Researcher: The target is a BON domain protein from Gemmataceae, possibly just one domain of it. The site is a helix with its neighbouring loops and strand, and the binder is a 94-residue helical miniprotein.

Target: MSLPELVTQRVADRTSRRVQNLEVEIATGGDRVVLRGRASSYHVKQLAQQGAREALPHARLENAIVVE

Starting binder: SLKKLAKKTIKELKKALKKGDADKVIKLYTEFMDKIEEAVKKKESPESYHSAMDEVNEELLKIIMKMPPDQAERIAAVQSQKLKQFDKIIKELQ

The predicted pose of the binder on its target:
Amino acid sequence: MSLPELVTQRVADRTSRRVQNLEVEIATGGDRVVLRGRASSYHVKQLAQQGAREALPHARLENAIVVE
Amino acid sequence: SLKKLAKKTIKELKKALKKGDADKVIKLYTEFMDKIEEAVKKKESPESYHSAMDEVNEELLKIIMKMPPDQAERIAAVQSQKLKQFDKIIKELQ
Repeated sequence: MSLPELVTQRVADRTSRRVQNLEVEIATGGDRVVLRGRASSYHVKQLAQQGAREALPHARLENAIVVE
Repeated sequence: SLKKLAKKTIKELKKALKKGDADKVIKLYTEFMDKIEEAVKKKESPESYHSAMDEVNEELLKIIMKMPPDQAERIAAVQSQKLKQFDKIIKELQ
């Protein structure tokens, strides 16, 4: 399983797949991660952050998910 | 400003972490989120309070990952509870 697939799976699981149009961008080397998508609540955005952080404890993480 | 509140909260959270003081972490986070709720009720911009929340919630997550498991679970439960409460307040104002 690739690193982007692993992060995507973890985020989807933590959010119960409630992030619409989820995109996970990982820099070469895995040291930076950007999450994009749409969430209906801030709690869902934070669950996505938790999933990504658990998958990549040390990466620089940018959570660009929009709460609508 | 909520930006200054977030920075102050983060500074205090880091001090509480150094002391291993989970009760203080919870108190600081709860007080921060209470002030965020006040800002929402005063109709401050979502960009402003989301930005402050993003900074503080990331710091809290780092603390959760560093605390002993039982304390981490207590802190994570409070974070989840306060975020659900925030979302409810947002929905009630719509």

How do they meet?

Modeller: All structures and outcomes here are computed, not measured. The binder uses helices 3 and 4. Its H50, M53, L83, F86 and D87 surround target Y42, while its D54 and E58 form salt bridges with target K45 and R53. Edits always refer to the binder, and each variant is compared with the baseline, the best design so far.

Researcher: In helix 4, S80 hydrogen-bonds to target H43. Is S80T harmful or helpful to the complex?

Modeller: Helpful, in the prediction, so it becomes the baseline. The pose shifts, and T80 packs against and hydrogen-bonds to target Q46. Binder Q79 also bonds to Q46, and binder E73 pairs with target R53, though E58 loses its bond to target Q49. Threonine keeps the hydroxyl and adds a methyl, which may suit this seating.

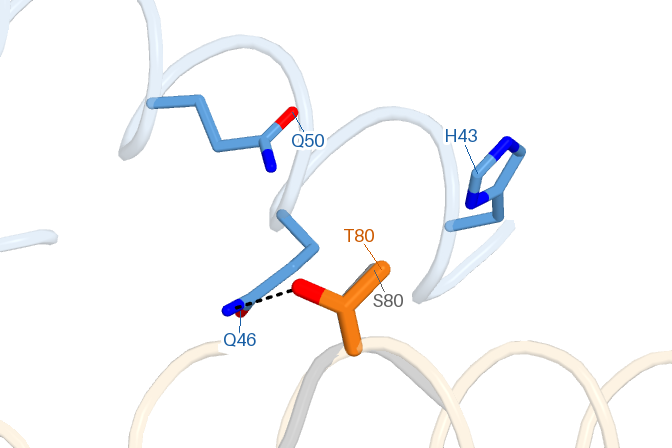
S80T near target H43, Q46 and Q50, with the old binder laid onto the new pose (old side chain gray, new orange, target residues blue). Here and below, any dashes link polar atoms that lie close in one sampled model; a bond that most other predictions lack is treated as absent in the text.

Researcher: E73 has that salt bridge, A76 grazes target Q46 and R53, and L83 rests on target Y42 and Q46. Is complex formation favoured or disfavoured by E73V/A76L/L83F?

Modeller: Strongly disfavoured, with no reliable pose predicted. The lost charge or the bulkier ring at 83 could be responsible, but the edits can't be separated.

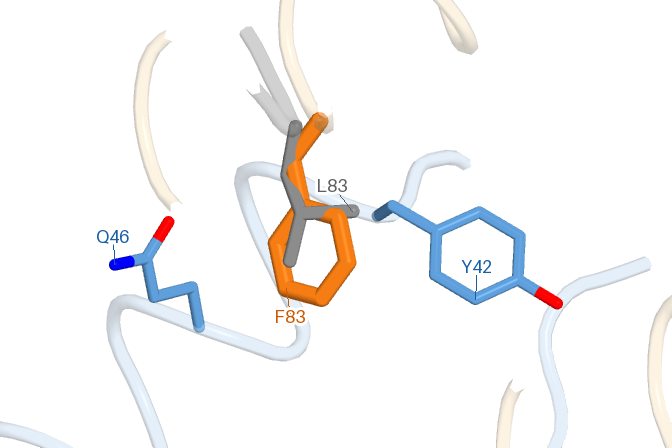
L83F beside target Y42 and Q46.

Researcher: What's the binding outcome of L83I alone, at that same contact?

Modeller: A large predicted reduction, without a convincing pose. Isoleucine is just as hydrophobic but branches nearer the backbone, so shape probably matters against target Y42 and Q46.

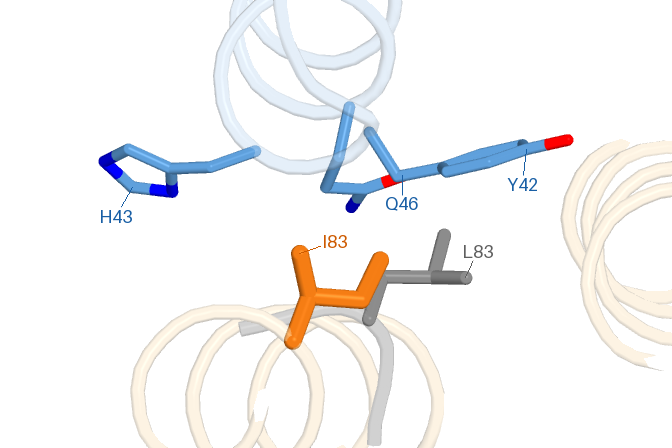
L83I with target Y42, H43 and Q46.

Researcher: E58, in helix 3, now lies near the like-charged target E62, and A76 still makes little contact. Is E58Q/A76L a weaker or stronger partner?

Modeller: Stronger, the prediction suggests, and both edits carry forward. Q58 lies against target E62 and hydrogen-bonds to the backbone of target L61 and N63, while L76 meets target Q50. A neutral amide plausibly removes repulsion and can donate hydrogen bonds to the strand, though neither edit is isolated.

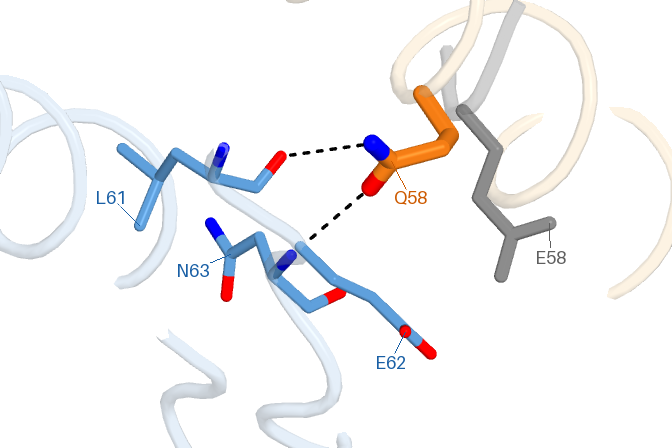
E58Q alongside target L61, E62 and N63.

Researcher: M53 touches target Y42, E73 pairs with target R53, and K84 leans on target H43. Can you tell me whether M53R/E73K/K84M improves or worsens binding?

Modeller: It is predicted to worsen it greatly, leaving no dependable pose. Lysine at 73 would face a positive arginine, which is one possible cause among three edits.

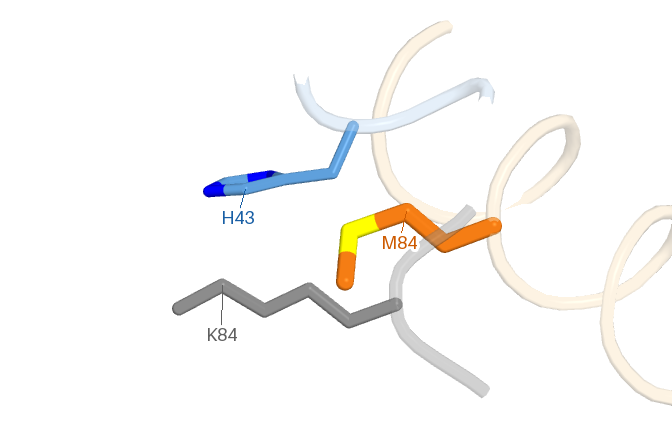
K84M next to target H43.

Researcher: D87, in helix 4, contacts target S41 and Y42 and hydrogen-bonds to the backbone of Y42 and H43. Does D87V harm or help?

Modeller: It does great harm to the modelled complex, which has no trustworthy pose. A carboxylate suits the exposed backbone NH groups at the start of a helix, and valine cannot accept their hydrogen bonds.

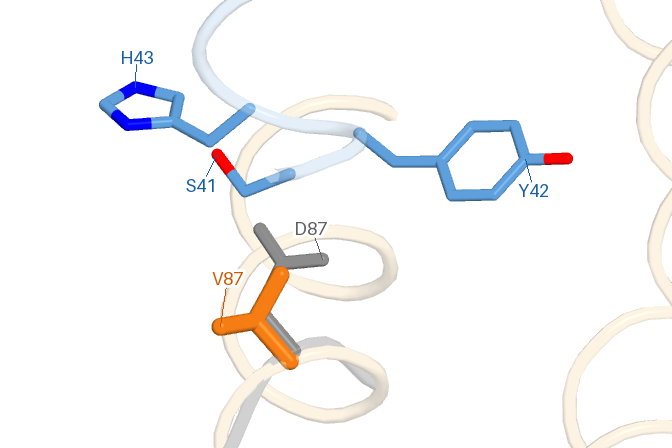
D87V laid onto the earlier pose, near target S41, Y42 and H43.

Researcher: M65 sits against target R53 and P57, L76 against target Q50, and L83 against target Y42 and Q46. Does M65V/L76E/L83W favour or disfavour the complex?

Modeller: The prediction heavily disfavours it. E76 bonds to target Q46 and R53, and W83 reaches target K45 too. But V65 only brushes the target, binder E73 loses its salt bridge, and binder D54 loses its bond to target Y42. The new contacts seem to come at the expense of existing ones.

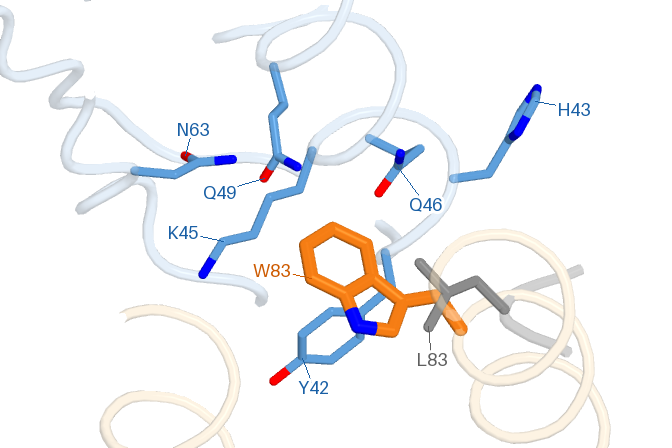
L83W among target Y42, H43, K45, Q46, Q49 and N63.

Researcher: A72 skims target R53, and Q79 packs and hydrogen-bonds with target Q46. What does A72W/Q79V do to binding?

Modeller: It brings a large computed reduction. Neither new side chain keeps a steady contact, and binder Q58 loses its bond to target N63. Valine is probably too short and nonpolar to replace glutamine, though tryptophan may share the blame.

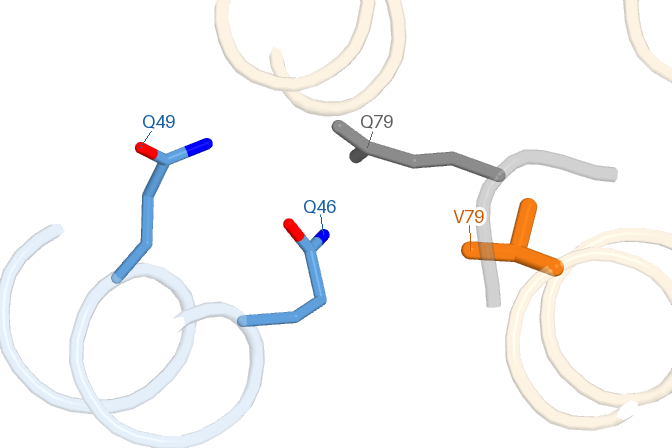
Q79V near target Q46 and Q49.

Researcher: M53 contacts target Y42, L76 contacts target Q50, and T80 bonds to target Q46. Is M53V/L76T/T80Y a weaker or stronger partner?

Modeller: Weaker, as modelled. V53 and T76 retain those partners, and T76 adds a backbone-mediated bond with target Q46. Y80 spreads over target H43, Q46 and L47 without threonine's hydrogen bond. Binder D54 also loses its bond to target Y42, so the extra packing may not repay the polar losses.

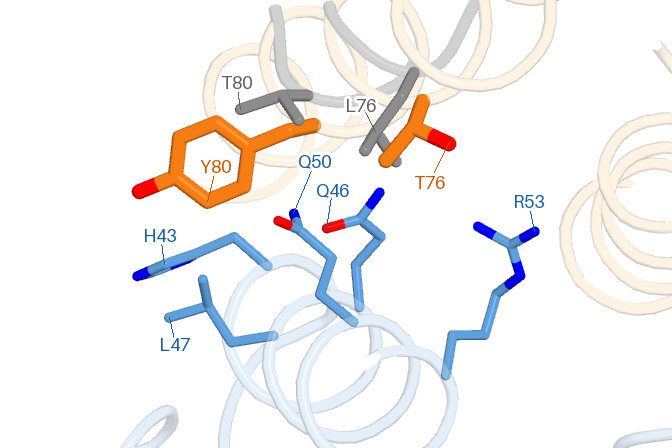
T80Y and L76T with target H43, Q46, L47, Q50 and R53.

Researcher: Q79, T80 and L83 all touch target Q46. Does Q79I/T80V/L83I improve or worsen binding?

Modeller: It sharply worsens predicted binding, and no credible pose emerges. Both polar partners of Q46 are gone, although L83I was already very damaging alone and could suffice.

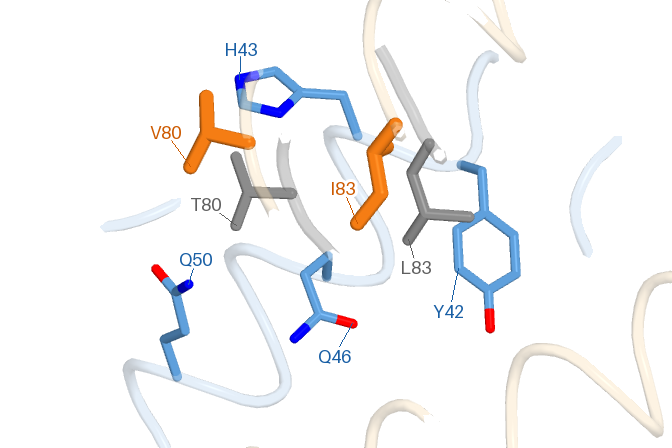
L83I and T80V facing target Y42, H43, Q46 and Q50.

Researcher: Q58 bonds to the target strand, binder L61 touches target Q49 and L61, and E73 pairs with target R53. Is Q58E/L61M/E73L harmful or helpful?

Modeller: Very harmful in the prediction, with the pose left uncertain. Restoring a negative charge near target E62 while removing a salt bridge is a plausible cause. Methionine's part is unknown.

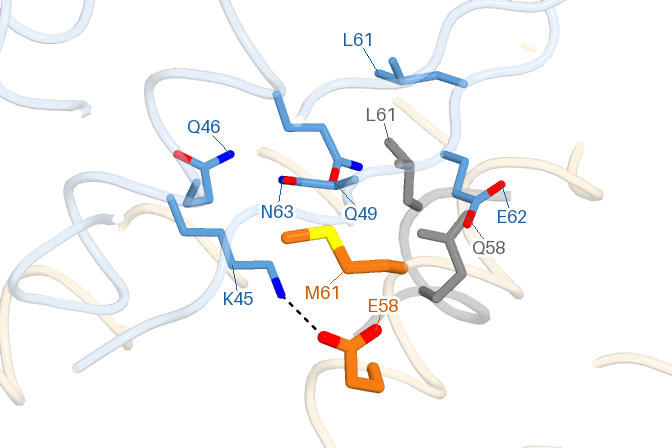
L61M and Q58E near target K45, Q46, Q49, L61, E62 and N63.

Researcher: Back to D87, on the backbone of target Y42 and H43. Is complex formation favoured or disfavoured by D87N?

Modeller: Strongly disfavoured, with no secure pose computed. Asparagine has nearly the same shape, so the charge, or having two acceptor oxygens, probably matters at the positive end of the target helix.

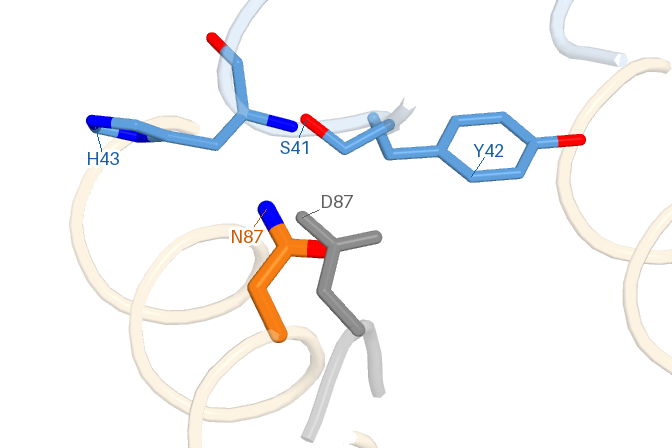
D87N beside target S41, Y42 and H43.

Researcher: V25, in helix 2, has no steady target contact, Q58 holds the target strand, and Q79 bonds to target Q46. What's the outcome of V25I/Q58E/Q79R?

Modeller: A large drop in predicted binding. The pose shifts: E58 returns to target Q49 and R53, R79 bonds to target Q50, and I25 still makes no lasting contact. Binder D54 loses its salt bridge with target K45. Glutamate's new pairing apparently doesn't compensate, though R79 may contribute to the drop.

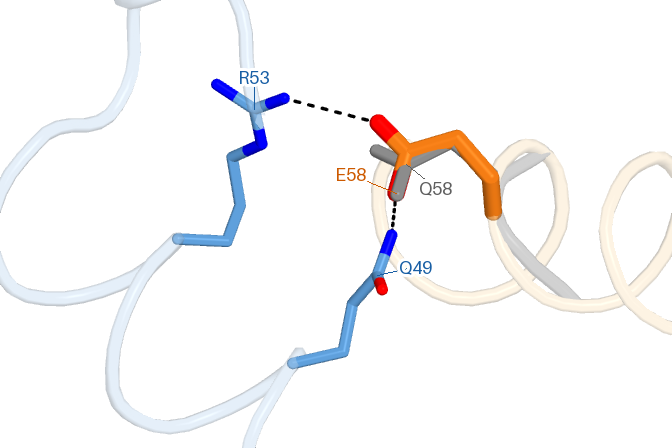
Q58E with target Q49 and R53, the old binder laid onto the new pose.

Researcher: Does D87F, at that same backbone contact with target Y42 and H43, make a weaker or stronger partner?

Modeller: Much weaker, by prediction, and lacking a reliable pose. As with valine, hydrophobic surface seems no substitute for the carboxylate.

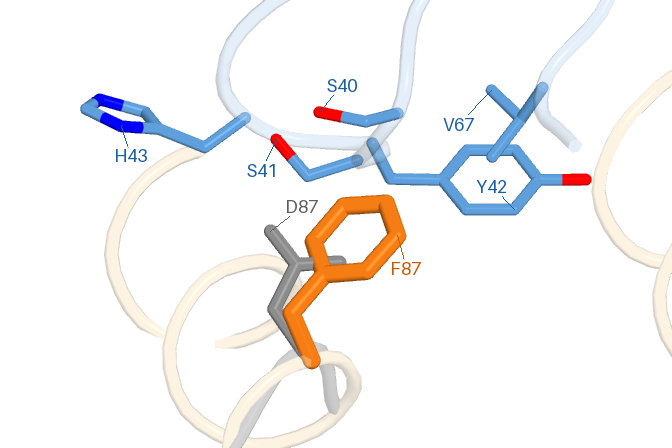
D87F laid onto the earlier pose, near target S40, S41, Y42, H43 and V67.

Researcher: Q58 bonds to the target strand, T80 to target Q46, and D87 to the start of the target helix. Does Q58M/T80L/D87V improve or worsen binding?

Modeller: It is expected to worsen it severely, with no convincing pose. All three lose their hydrogen-bonding groups, but D87V alone had a similar effect, so this says little about the others.

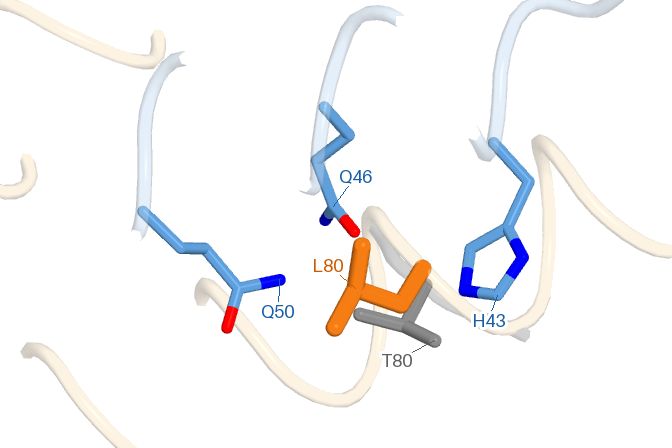
T80L laid onto the earlier pose, with target H43, Q46 and Q50.

Researcher: Binder K42, in helix 2, and S48, in helix 3, make no steady target contact, while L76 lies on target Q50. Is K42Q/S48V/L76S harmful or helpful?

Modeller: Helpful, as computed, and this becomes the baseline. S76 hydrogen-bonds to target R53, binder Q79 gains a bond to target Q49, and binder L61 reaches target E62. A small hydroxyl may suit this polar patch. Q42 and V48 remain out of contact, but indirect effects can't be excluded.

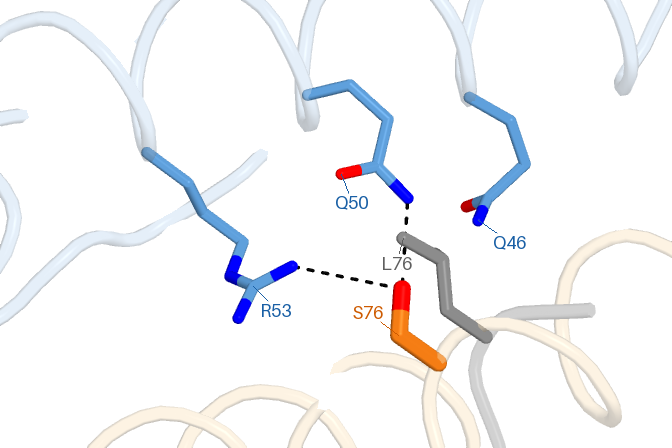
L76S near target Q46, Q50 and R53.

Researcher: Binder L61 now rests on target Q49, L61, E62 and N63, and L83 on target Y42 and Q46. Does L61K/L83I favour or disfavour the complex?

Modeller: It greatly disfavours it, and the predicted pose is unreliable. Lysine puts a charge into a packed spot, but L83I could explain the result by itself.

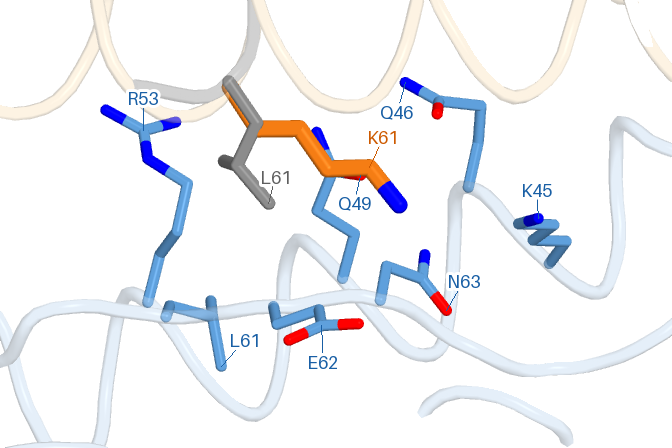
L61K laid onto the earlier pose, among target K45, Q46, Q49, R53, L61, E62 and N63.

Researcher: Q79 hydrogen-bonds to target Q46 and Q49. What's the binding outcome of Q79S?

Modeller: A steep predicted reduction, without a dependable pose. Serine is polar but probably too short to link the two glutamines.

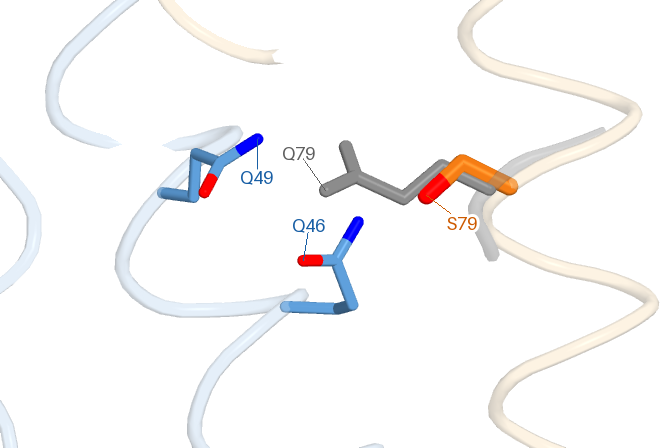
Q79S laid onto the earlier pose, near target Q46 and Q49.

Researcher: I64 touches target R53, T80 bonds to target Q46, and F86 lies on target Y42. Is I64V/T80V/F86L a weaker or stronger partner?

Modeller: Far weaker in the prediction. L86 still meets Y42, but V64 loses contact and V80 touches Q46 without a hydrogen bond. Binder D54 and M65 also lose links to Y42 and R53, respectively. Several small losses may add up.

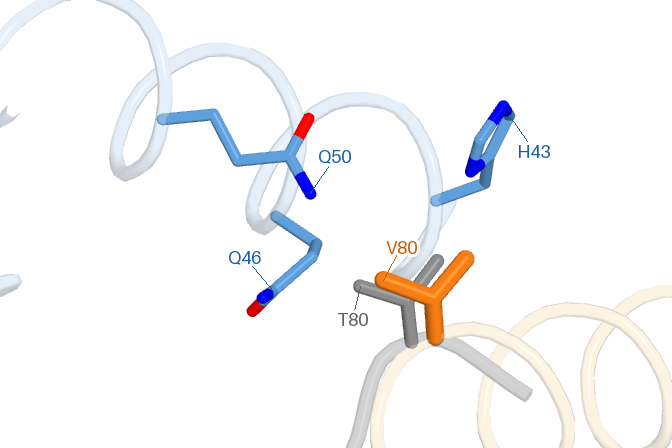
T80V facing target H43, Q46 and Q50.

Researcher: Which design comes out best overall?

Modeller: The one carrying K42Q/S48V/E58Q/A76S/S80T relative to the start. It is predicted to be far better, with a confidently modelled interface.

Final binder: SLKKLAKKTIKELKKALKKGDADKVIKLYTEFMDKIEEAVKQKESPEVYHSAMDEVNQELLKIIMKMPPDQAERISAVQTQKLKQFDKIIKELQ

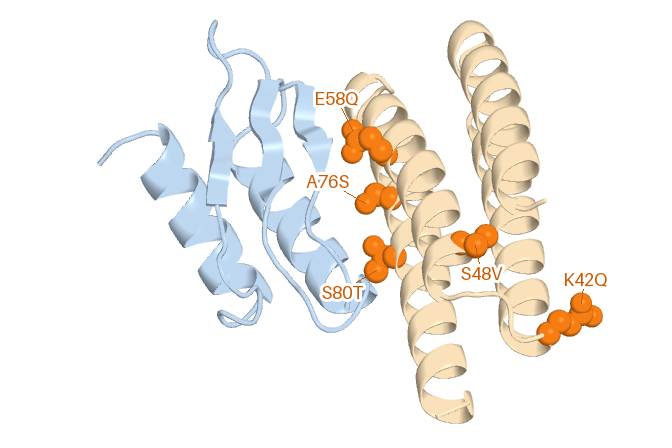
The final complex, target pale blue and binder pale orange, with side chains that differ from the start as orange spheres.

Researcher: What does this target want from a binder?

Modeller: The predictions favour precisely placed polar groups around a close-fitting hydrophobic patch. Single edits support aspartate at 87 for the start of the target helix, leucine at 83 against target Y42 and Q46, glutamine at 79 for target Q46 and Q49, and threonine at 80 for Q46.

Combined edits and contacts give less direct support for neutral glutamine at 58 along the target strand, with leucine at 61 beside it, and for E73, S76, I64 and M65 around target R53. Binder H50, M53 and F86 enclose target Y42, while D54 links it with target K45.

The predictions argue against neutralising 87, shortening 79, putting isoleucine at 83, placing an acid near target E62, or trading hydrogen bonds for hydrophobic bulk.